Tuning a nanobody against the THUMP domain of an rRNA methyltransferase

The target was the THUMP domain of ribosomal RNA large subunit methyltransferase K/L from Pasteurella multocida.

Target sequence: TQYRVLLWTRLASRILLPIVTCKVYSDLDLYSAVVGQNWLDYFDEKAHFMVDFNGTNREIRHTQFGAMRVKDGIVDYFERVGKPRPNVDKSQPDIRIHAYLNREELVISLDL

Starting nanobody, numbered sequentially along the chain: EVKLVESGGGLVQPGGSLRLSCAASGFEFRYYLMAWYRQTPGKQRDLVADILNPNSPMYGDSVKGRFTISRDNTKNTVYLQMNSLKPEDTAVYYCTARRLLYRRRGGRYRSWGQGTQVTVSS

Folding the sequences together gives this model.
Amino acid sequence: TQYRVLLWTRLASRILLPIVTCKVYSDLDLYSAVVGQNWLDYFDEKAHFMVDFNGTNREIRHTQFGAMRVKDGIVDYFERVGKPRPNVDKSQPDIRIHAYLNREELVISLDL
Amino acid sequence: EVKLVESGGGLVQPGGSLRLSCAASGFEFRYYLMAWYRQTPGKQRDLVADILNPNSPMYGDSVKGRFTISRDNTKNTVYLQMNSLKPEDTAVYYCTARRLLYRRRGGRYRSWGQGTQVTVSS
């Protein structure tokens, strides 16, 4: 029974831990929200991470650009705190970052 | 030419307050991470605080709760309000500017002011 519940839970839903919620009216807003988050609460510079960015708005017109700004913000956070840069790795990441932009509302989550 | 001019340093008693200012010119201020560093004789420079926009200040552990960094993009000026000053805050304080977002891995474009002395002494 407990084994069936655990298996069903894994098949039924993607688990996202929201860590940043903000309004984005420019790419600087996006970048600033990311740099302002304490990423060391979640992972250190040895971890490989990737960013999956979904949604667009008038200012962030391409998901690839949005993803790049989130990556830039995370890397610049580590530099800001005097740590080495973590590596971006799409193939075998330790940490998966999910960003969803709907109009001006941005939610950035860890994808568990 | 990037130019950073600090002011507001001086001598103050423990428990007192000072406000440092840094006037900036020669670059598009809003795209720069502005910061204050400090250096005591014989030691390396330490980050005191930095700020990209008003909603994203960051502080070194030894000053958190006592110091407040702010910026005014219309005046191209960054400020450091220093409250509850302690003798260990005695240092030369430097304003710095570093460009982020110019290139994805922008690197080492940090500019430094001349510094302003802060002395906290009885």

Nothing was measured in the lab: every structure and every effect on binding was a computed prediction.

The first variant swapped R to Y at position 30 and D to Y at position 50 of the binder. With these swaps, affinity was predicted to decrease. Binder R30 had only grazed target L28, whereas D50 had formed a salt bridge with target R80. A neutral tyrosine cannot replace that charge pairing, a plausible cause of the loss, although the variant could not be placed reliably on the target. The starting sequence remained the working design.

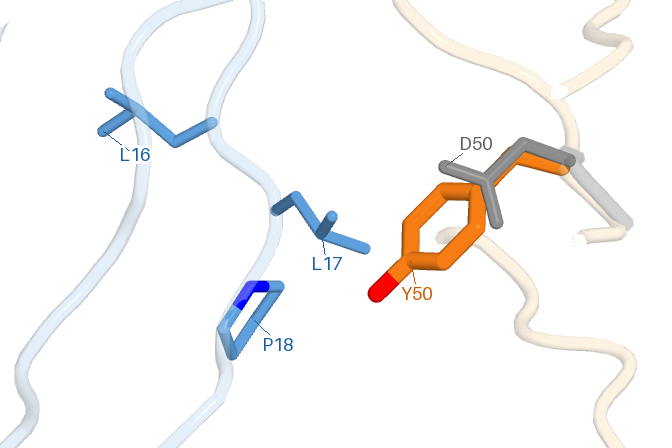
D to Y at position 50 near target L16, L17 and P18, with the old binder laid onto the new pose (old side chain gray, new orange, target residues blue). The close-ups each come from a single predicted structure, whose polar contacts are dashed; the text follows the consensus of the predictions, so the two can differ.

Swapping L to I at position 52, M to Y at position 58 and L to A at position 100 appeared to improve predicted binding greatly. The pose shifted, and binder I52 lay against target L28, Y31 and S32, where leucine had reached only S32. Binder Y58 kept target R80 but gave up V81, and A100 still met target Y31. Binder S56 lost a backbone hydrogen bond to target R80, while binder R98 gained a hydrogen bond to target Y31 and a salt bridge with D76. The smaller alanine may have let the loop settle closer, but no swap was tested alone. All three entered the working design.

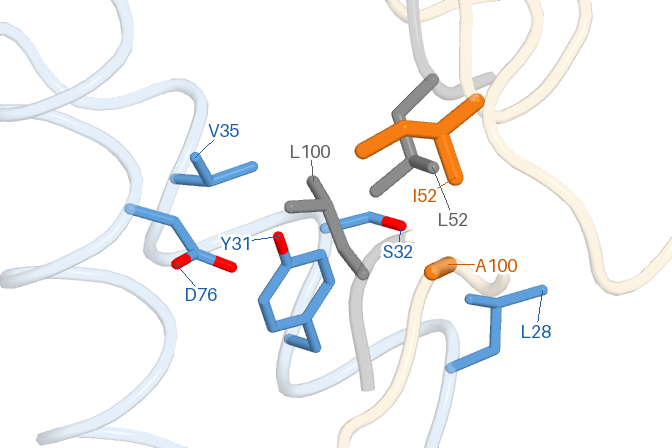
L to I at position 52 and L to A at position 100, with target L28, Y31, S32, V35 and D76.

Our model estimated that S to N at position 56, R to L at position 99 and Y to P at position 102 left binding about the same. Binder N56 gained a hydrogen bond to the backbone of target S32, P102 retained a backbone hydrogen bond to target R69, and position 99 made no lasting contact either way. Binder I52 slipped off target Y31 and S32, perhaps cancelling the gains. The swaps were not kept.

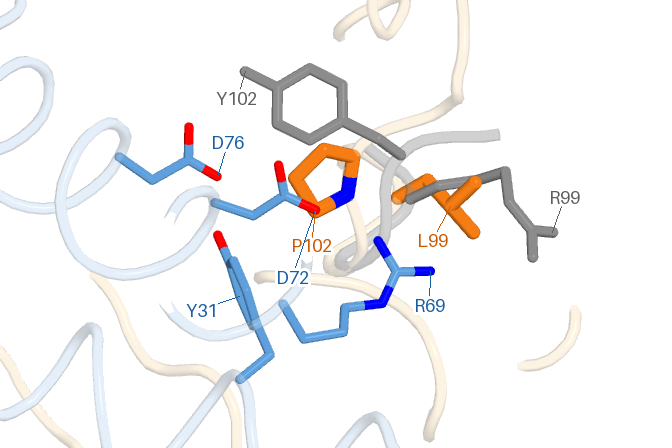
Y to P at position 102 and R to L at position 99, with target Y31, R69, D72 and D76.

Predicted binding after Y to E at position 58, A to I at position 100 and L to Y at position 101 was much weaker. Binder E58 and I100 kept their partners, and Y101 traded target D27 and L28 for D72 and D76. The pose moved, however, and binder R98 lost its bonds to target Y31 and D76. Extra bulk at 100 and 101 may have displaced the loop. The working design stood.

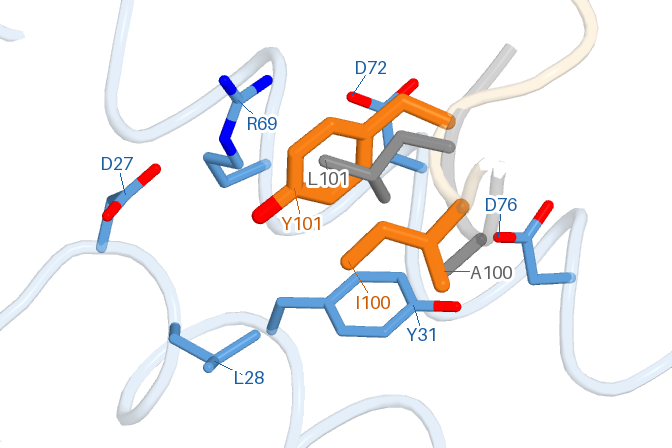
L to Y at position 101 and A to I at position 100 near target Y31, R69, D72 and D76, with the old binder overlaid on the new pose.

With R to K at position 98 and Y to P at position 102, affinity was expected to fall. Binder K98 paired with target D76 and E79 but lacked arginine's hydrogen bond to target Y31. Binder P102 rested on target M68 and R69 without the earlier backbone hydrogen bond, and L101 left target L28 and Y31. These losses apparently outweighed the new contacts, and the variant was set aside.

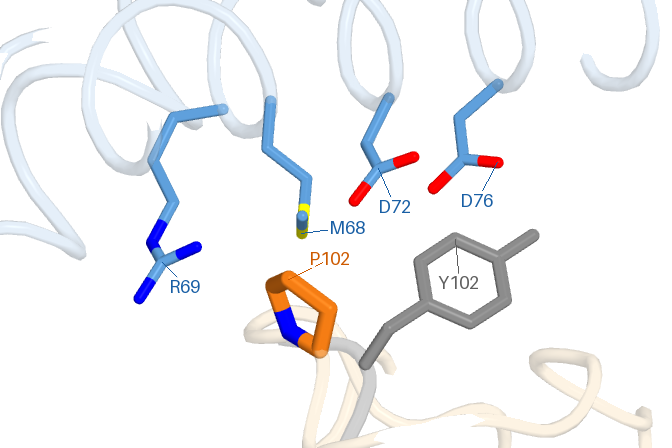
Y to P at position 102, with target M68, R69, D72 and D76.

Swapping N to H at position 53, Y to W at position 58 and Y to W at position 102 appeared to impair modelled binding severely. The old residues had brushed target S32, leaned on R80, and engaged R69 and D72, respectively. All three replacements were larger, so crowding was possible, but there was no trustworthy pose to check. None was adopted.

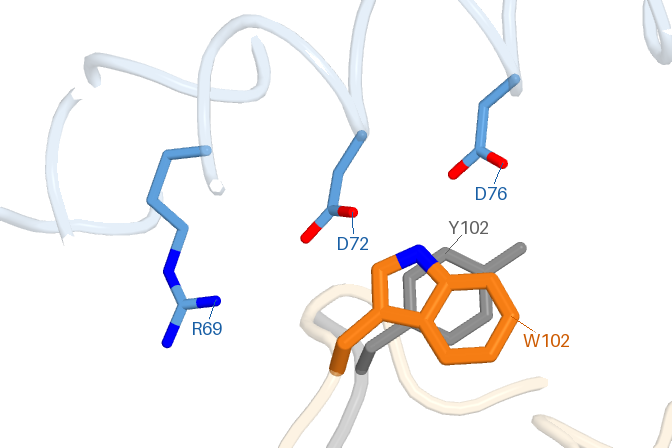
Y to W at position 102, with target R69, D72 and D76.

Our model estimated that N to T at position 53, R to K at position 98 and Y to P at position 102 boosted binding. The latter two swaps had lost ground as a pair, so the comparison isolated the benefit of threonine in that setting. Where N53 had skimmed target S32, T53 sat against target L28, probably because its methyl group suited a leucine neighbor. Binder K98 again bridged target D76 and E79, and P102 again met target M68 and R69. All three swaps were carried forward.

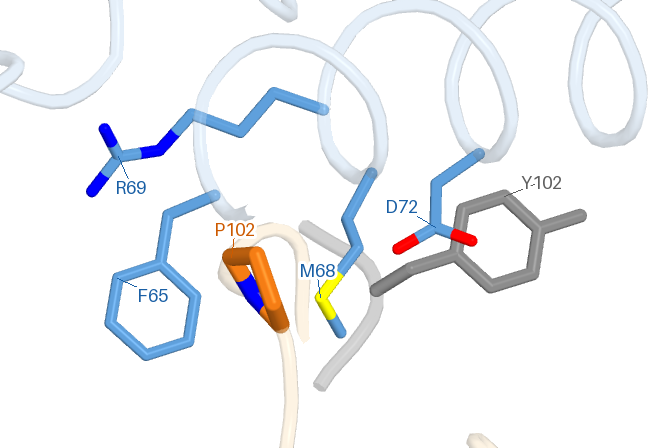
Y to P at position 102 near target F65, M68, R69 and D72, with the old binder overlaid on the new pose.

Computed binding after S to N at position 56 and G to S at position 106 was far weaker. The local contacts did not explain it: position 56 still only grazed target S32, and 106 had no stable partner. Elsewhere, binder R108 lost its hydrogen bond to the backbone of target D72, and K98 came near the like charge of target R85. Removing a flexible glycine may have reshaped the loop. Neither swap was kept.

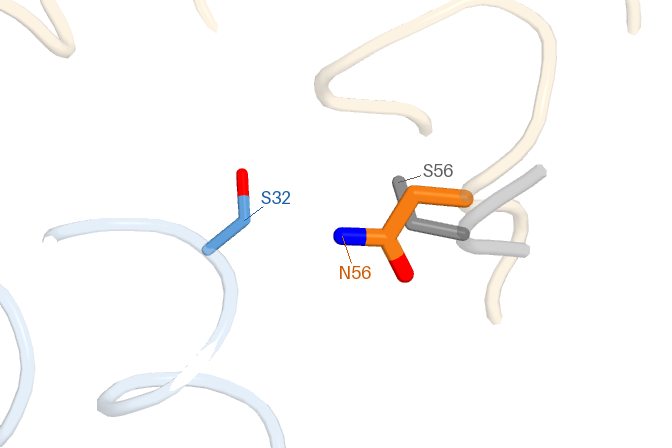
S to N at position 56, with target S32.

With Y to D at position 31, P to T at position 57 and R to P at position 105, affinity was predicted to stay about level. Binder Y31 had lain against target D27 and L28, and aspartate gave up both. Position 57 stayed out of contact, while binder P105 found target M68 and P102 gained a backbone hydrogen bond to target R69, possibly compensating. The working design was unchanged.

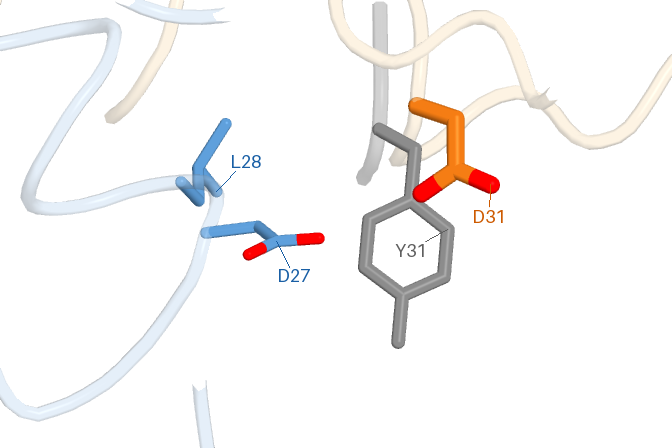
Y to D at binder position 31, with target D27 and L28.

Swapping D to W at position 50 and I to M at position 52 appeared to weaken predicted binding sharply. No dependable pose emerged. The swaps removed the salt bridge to target R80 and replaced the branched side chain that had fitted against target Y31, S32 and V35. As in the first variant, an aromatic at 50 accompanied a loss, suggesting that the acid mattered. Both swaps were discarded.

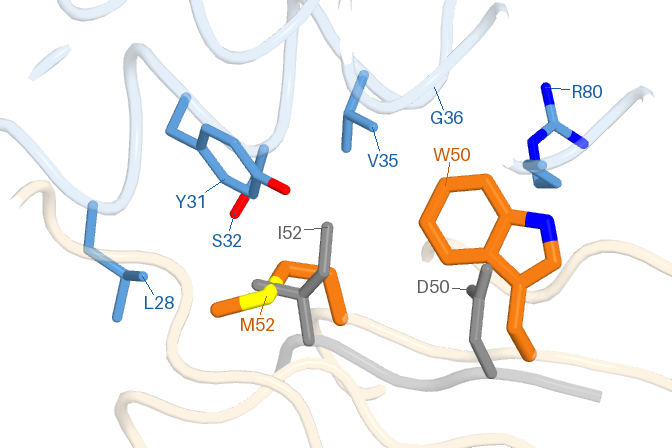
I to M at position 52 and D to W at position 50, with target Y31, S32, V35 and R80.

Our model estimated that Y to D at position 31 and S to N at position 56 greatly diminished binding. Binder N56 hydrogen bonded to the backbone of target S32, but D31 lost hold of target D27 and L28, and I52 came off target Y31 and S32. Binder L47 also left target R80. One new hydrogen bond seemed a poor trade for that packing, and the working design stayed.

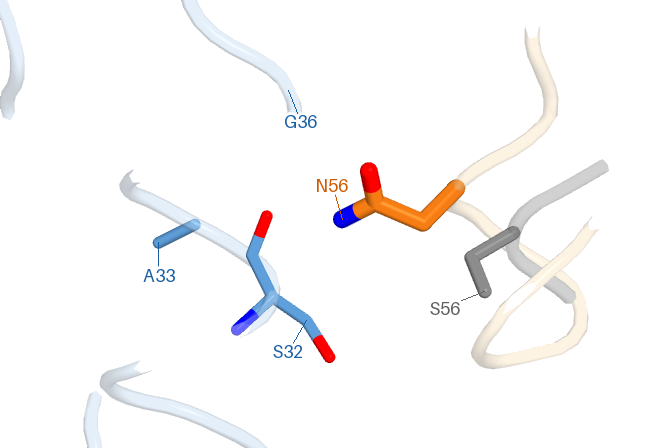
S to N at position 56, with target S32, A33 and G36.

Modelled binding after Y to D at position 31, L to R at position 33 and G to E at position 107 was weaker. Binder L33 had hardly reached target Y31, whereas R33 formed salt bridges with target D76 and E79. It also sat close to target R80, whose positive charge may have offset them. Binder D31 again lost the tyrosine's contacts, and E107 found no partner. The variant was dropped.

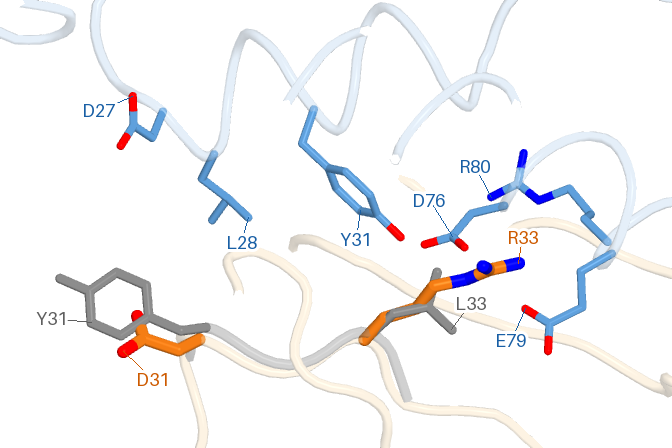
L to R at position 33 and Y to D at position 31, with target D27, L28, D76, E79 and R80.

With Y to H at position 31, P to W at position 102 and R to K at position 108, affinity was expected to decrease. Binder H31 let go of target D27 and L28, and W102 held target M68 but not R69. Binder K108 preserved the salt bridges with target D72 and D76, yet missed arginine's hydrogen bond to the D72 backbone. Each swap shed a contact, so the blame could not be assigned, and none was retained.

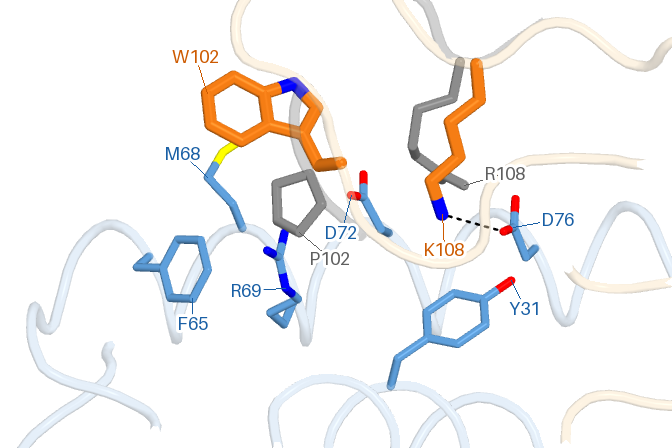
R to K at position 108 and P to W at position 102, with target M68, R69, D72 and D76.

Swapping L to K at position 101, P to E at position 102 and R to Y at position 108 appeared to impair computed binding badly. Binder K101 lost target L28, E102 only skirted target R69 and D72, and Y108 kept none of arginine's bonds to target D72 and D76. Removing a positive charge and adding a negative one beside these acids probably suited them poorly. The working design held.

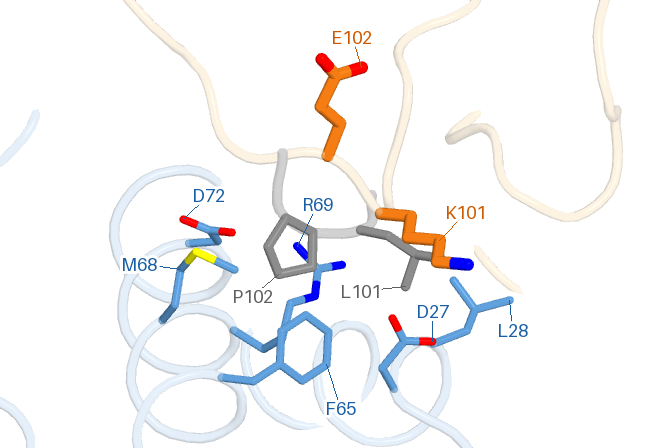
L to K at position 101 and P to E at position 102, with target D27, L28, M68, R69 and D72.

Our model estimated that Y to D at position 31, Y to I at position 58 and R to D at position 110 strongly diminished binding. The variant had no reliable placement. Binder Y58 had rested on target R80, and R110 had paired with target E79. Since D31 had been tolerated once, the lost ring at 58 and the reversed charge at 110 were reasonable suspects. Nothing was carried forward.

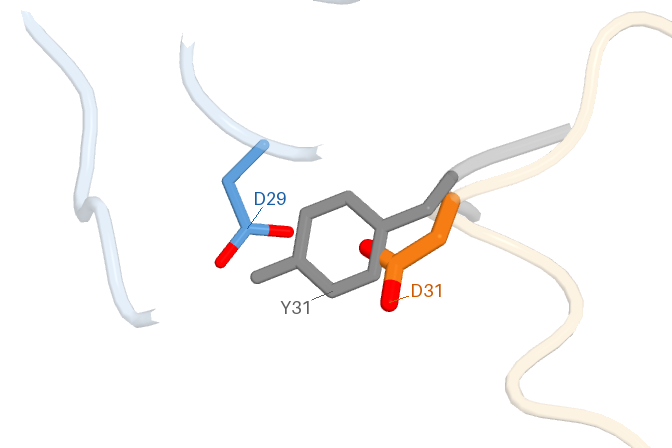
Y to D at binder position 31 near target D29, with the old binder overlaid on the new pose.

Predicted binding after R to K at position 30, Y to D at position 58 and P to A at position 102 was far weaker. Binder R30 had lightly touched target D27 and L28, while Y58 had covered target R80 and P102 target M68 and R69. Smaller side chains may have sacrificed that packing, even with an acid offered to R80, but the pose was too uncertain to tell. These swaps were left behind.

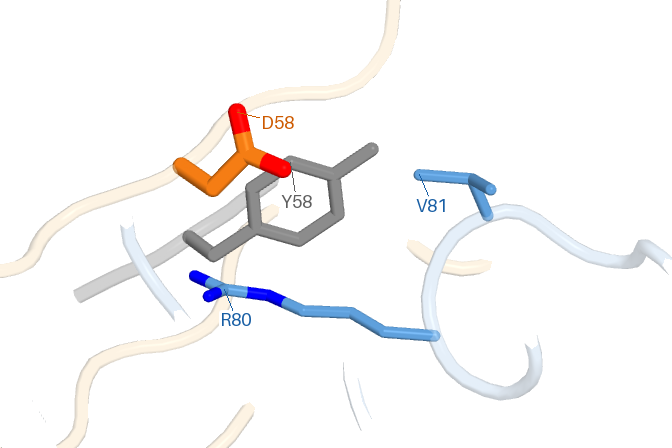
Y to D at position 58, with target R80 and V81.

With Y to L at position 31 and S to N at position 56, affinity was predicted to increase slightly. The contacts did not explain the gain: binder L31 merely grazed target D27, less contact than tyrosine had made, and N56 brushed target S32 as serine had. The earlier pairing of D31 with N56 had fared far worse, so leucine was favored over aspartate here, perhaps because it brought no negative charge toward target D27. Both swaps joined the working design.

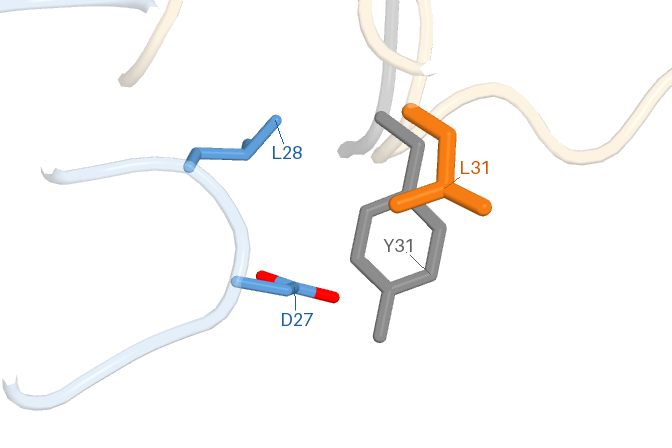
Y to L at binder position 31, with target D27 and L28.

Swapping R to L at position 99, A to V at position 100 and G to E at position 107 appeared to impair modelled binding greatly. Positions 99 and 107 had no lasting contacts before or after, and V100 still met target Y31. However, binder I52 left target S32 and V35, and R30 lost a salt bridge with target D27. Added bulk at 100 or an altered loop shape may have unseated them. The swaps were rejected.

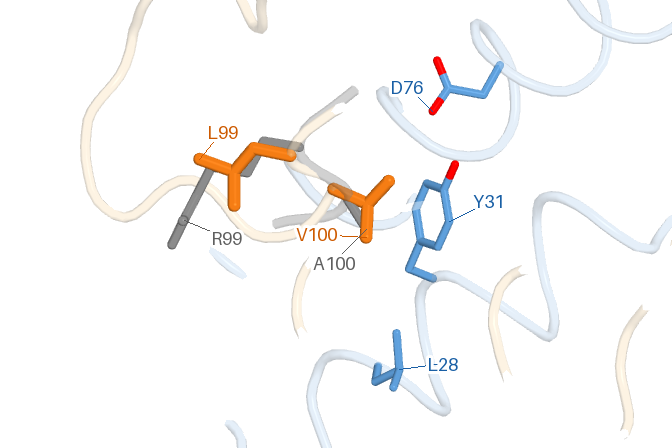
A to V at position 100 and R to L at position 99, with target L28, Y31 and D76.

The best design overall carried L31, I52, T53, N56, Y58, K98, A100 and P102. It had a confidently modelled interface and was predicted to bind far better than the start.

Final sequence: EVKLVESGGGLVQPGGSLRLSCAASGFEFRLYLMAWYRQTPGKQRDLVADIITPNNPYYGDSVKGRFTISRDNTKNTVYLQMNSLKPEDTAVYYCTAKRALPRRRGGRYRSWGQGTQVTVSS

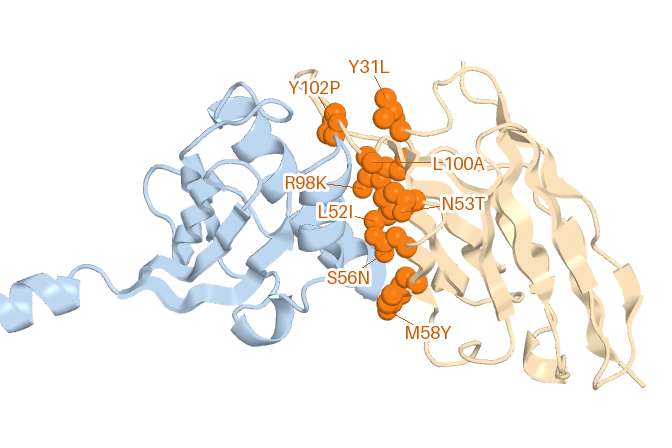
The whole final complex, with the target pale blue, the binder pale orange and side chains that differ from the start as orange spheres.

The predictions favored a binder that matched this target's charges. Binder K98, R108 and R110 answered the acidic helix face of target D72, D76 and E79, and binder R30 paired with target D27. Target R80 was best served by an acid at binder position 50, with L47 and Y58 packed alongside. Around target L28, Y31, S32 and V35, the preference was for compact, largely nonpolar side chains: isoleucine at 52, threonine at 53, alanine at 100 and leucine at 101.

The predictions disfavored variants with aromatics at 50, replacements for Y58 or R108, more bulk at 100, an acid at 110, or the loss of glycine at 106 or 107. Those swaps always came with others, so each warning remained an inference. New hydrogen bonds and salt bridges were generally not rewarded when they came with lost packing or a nearby like charge.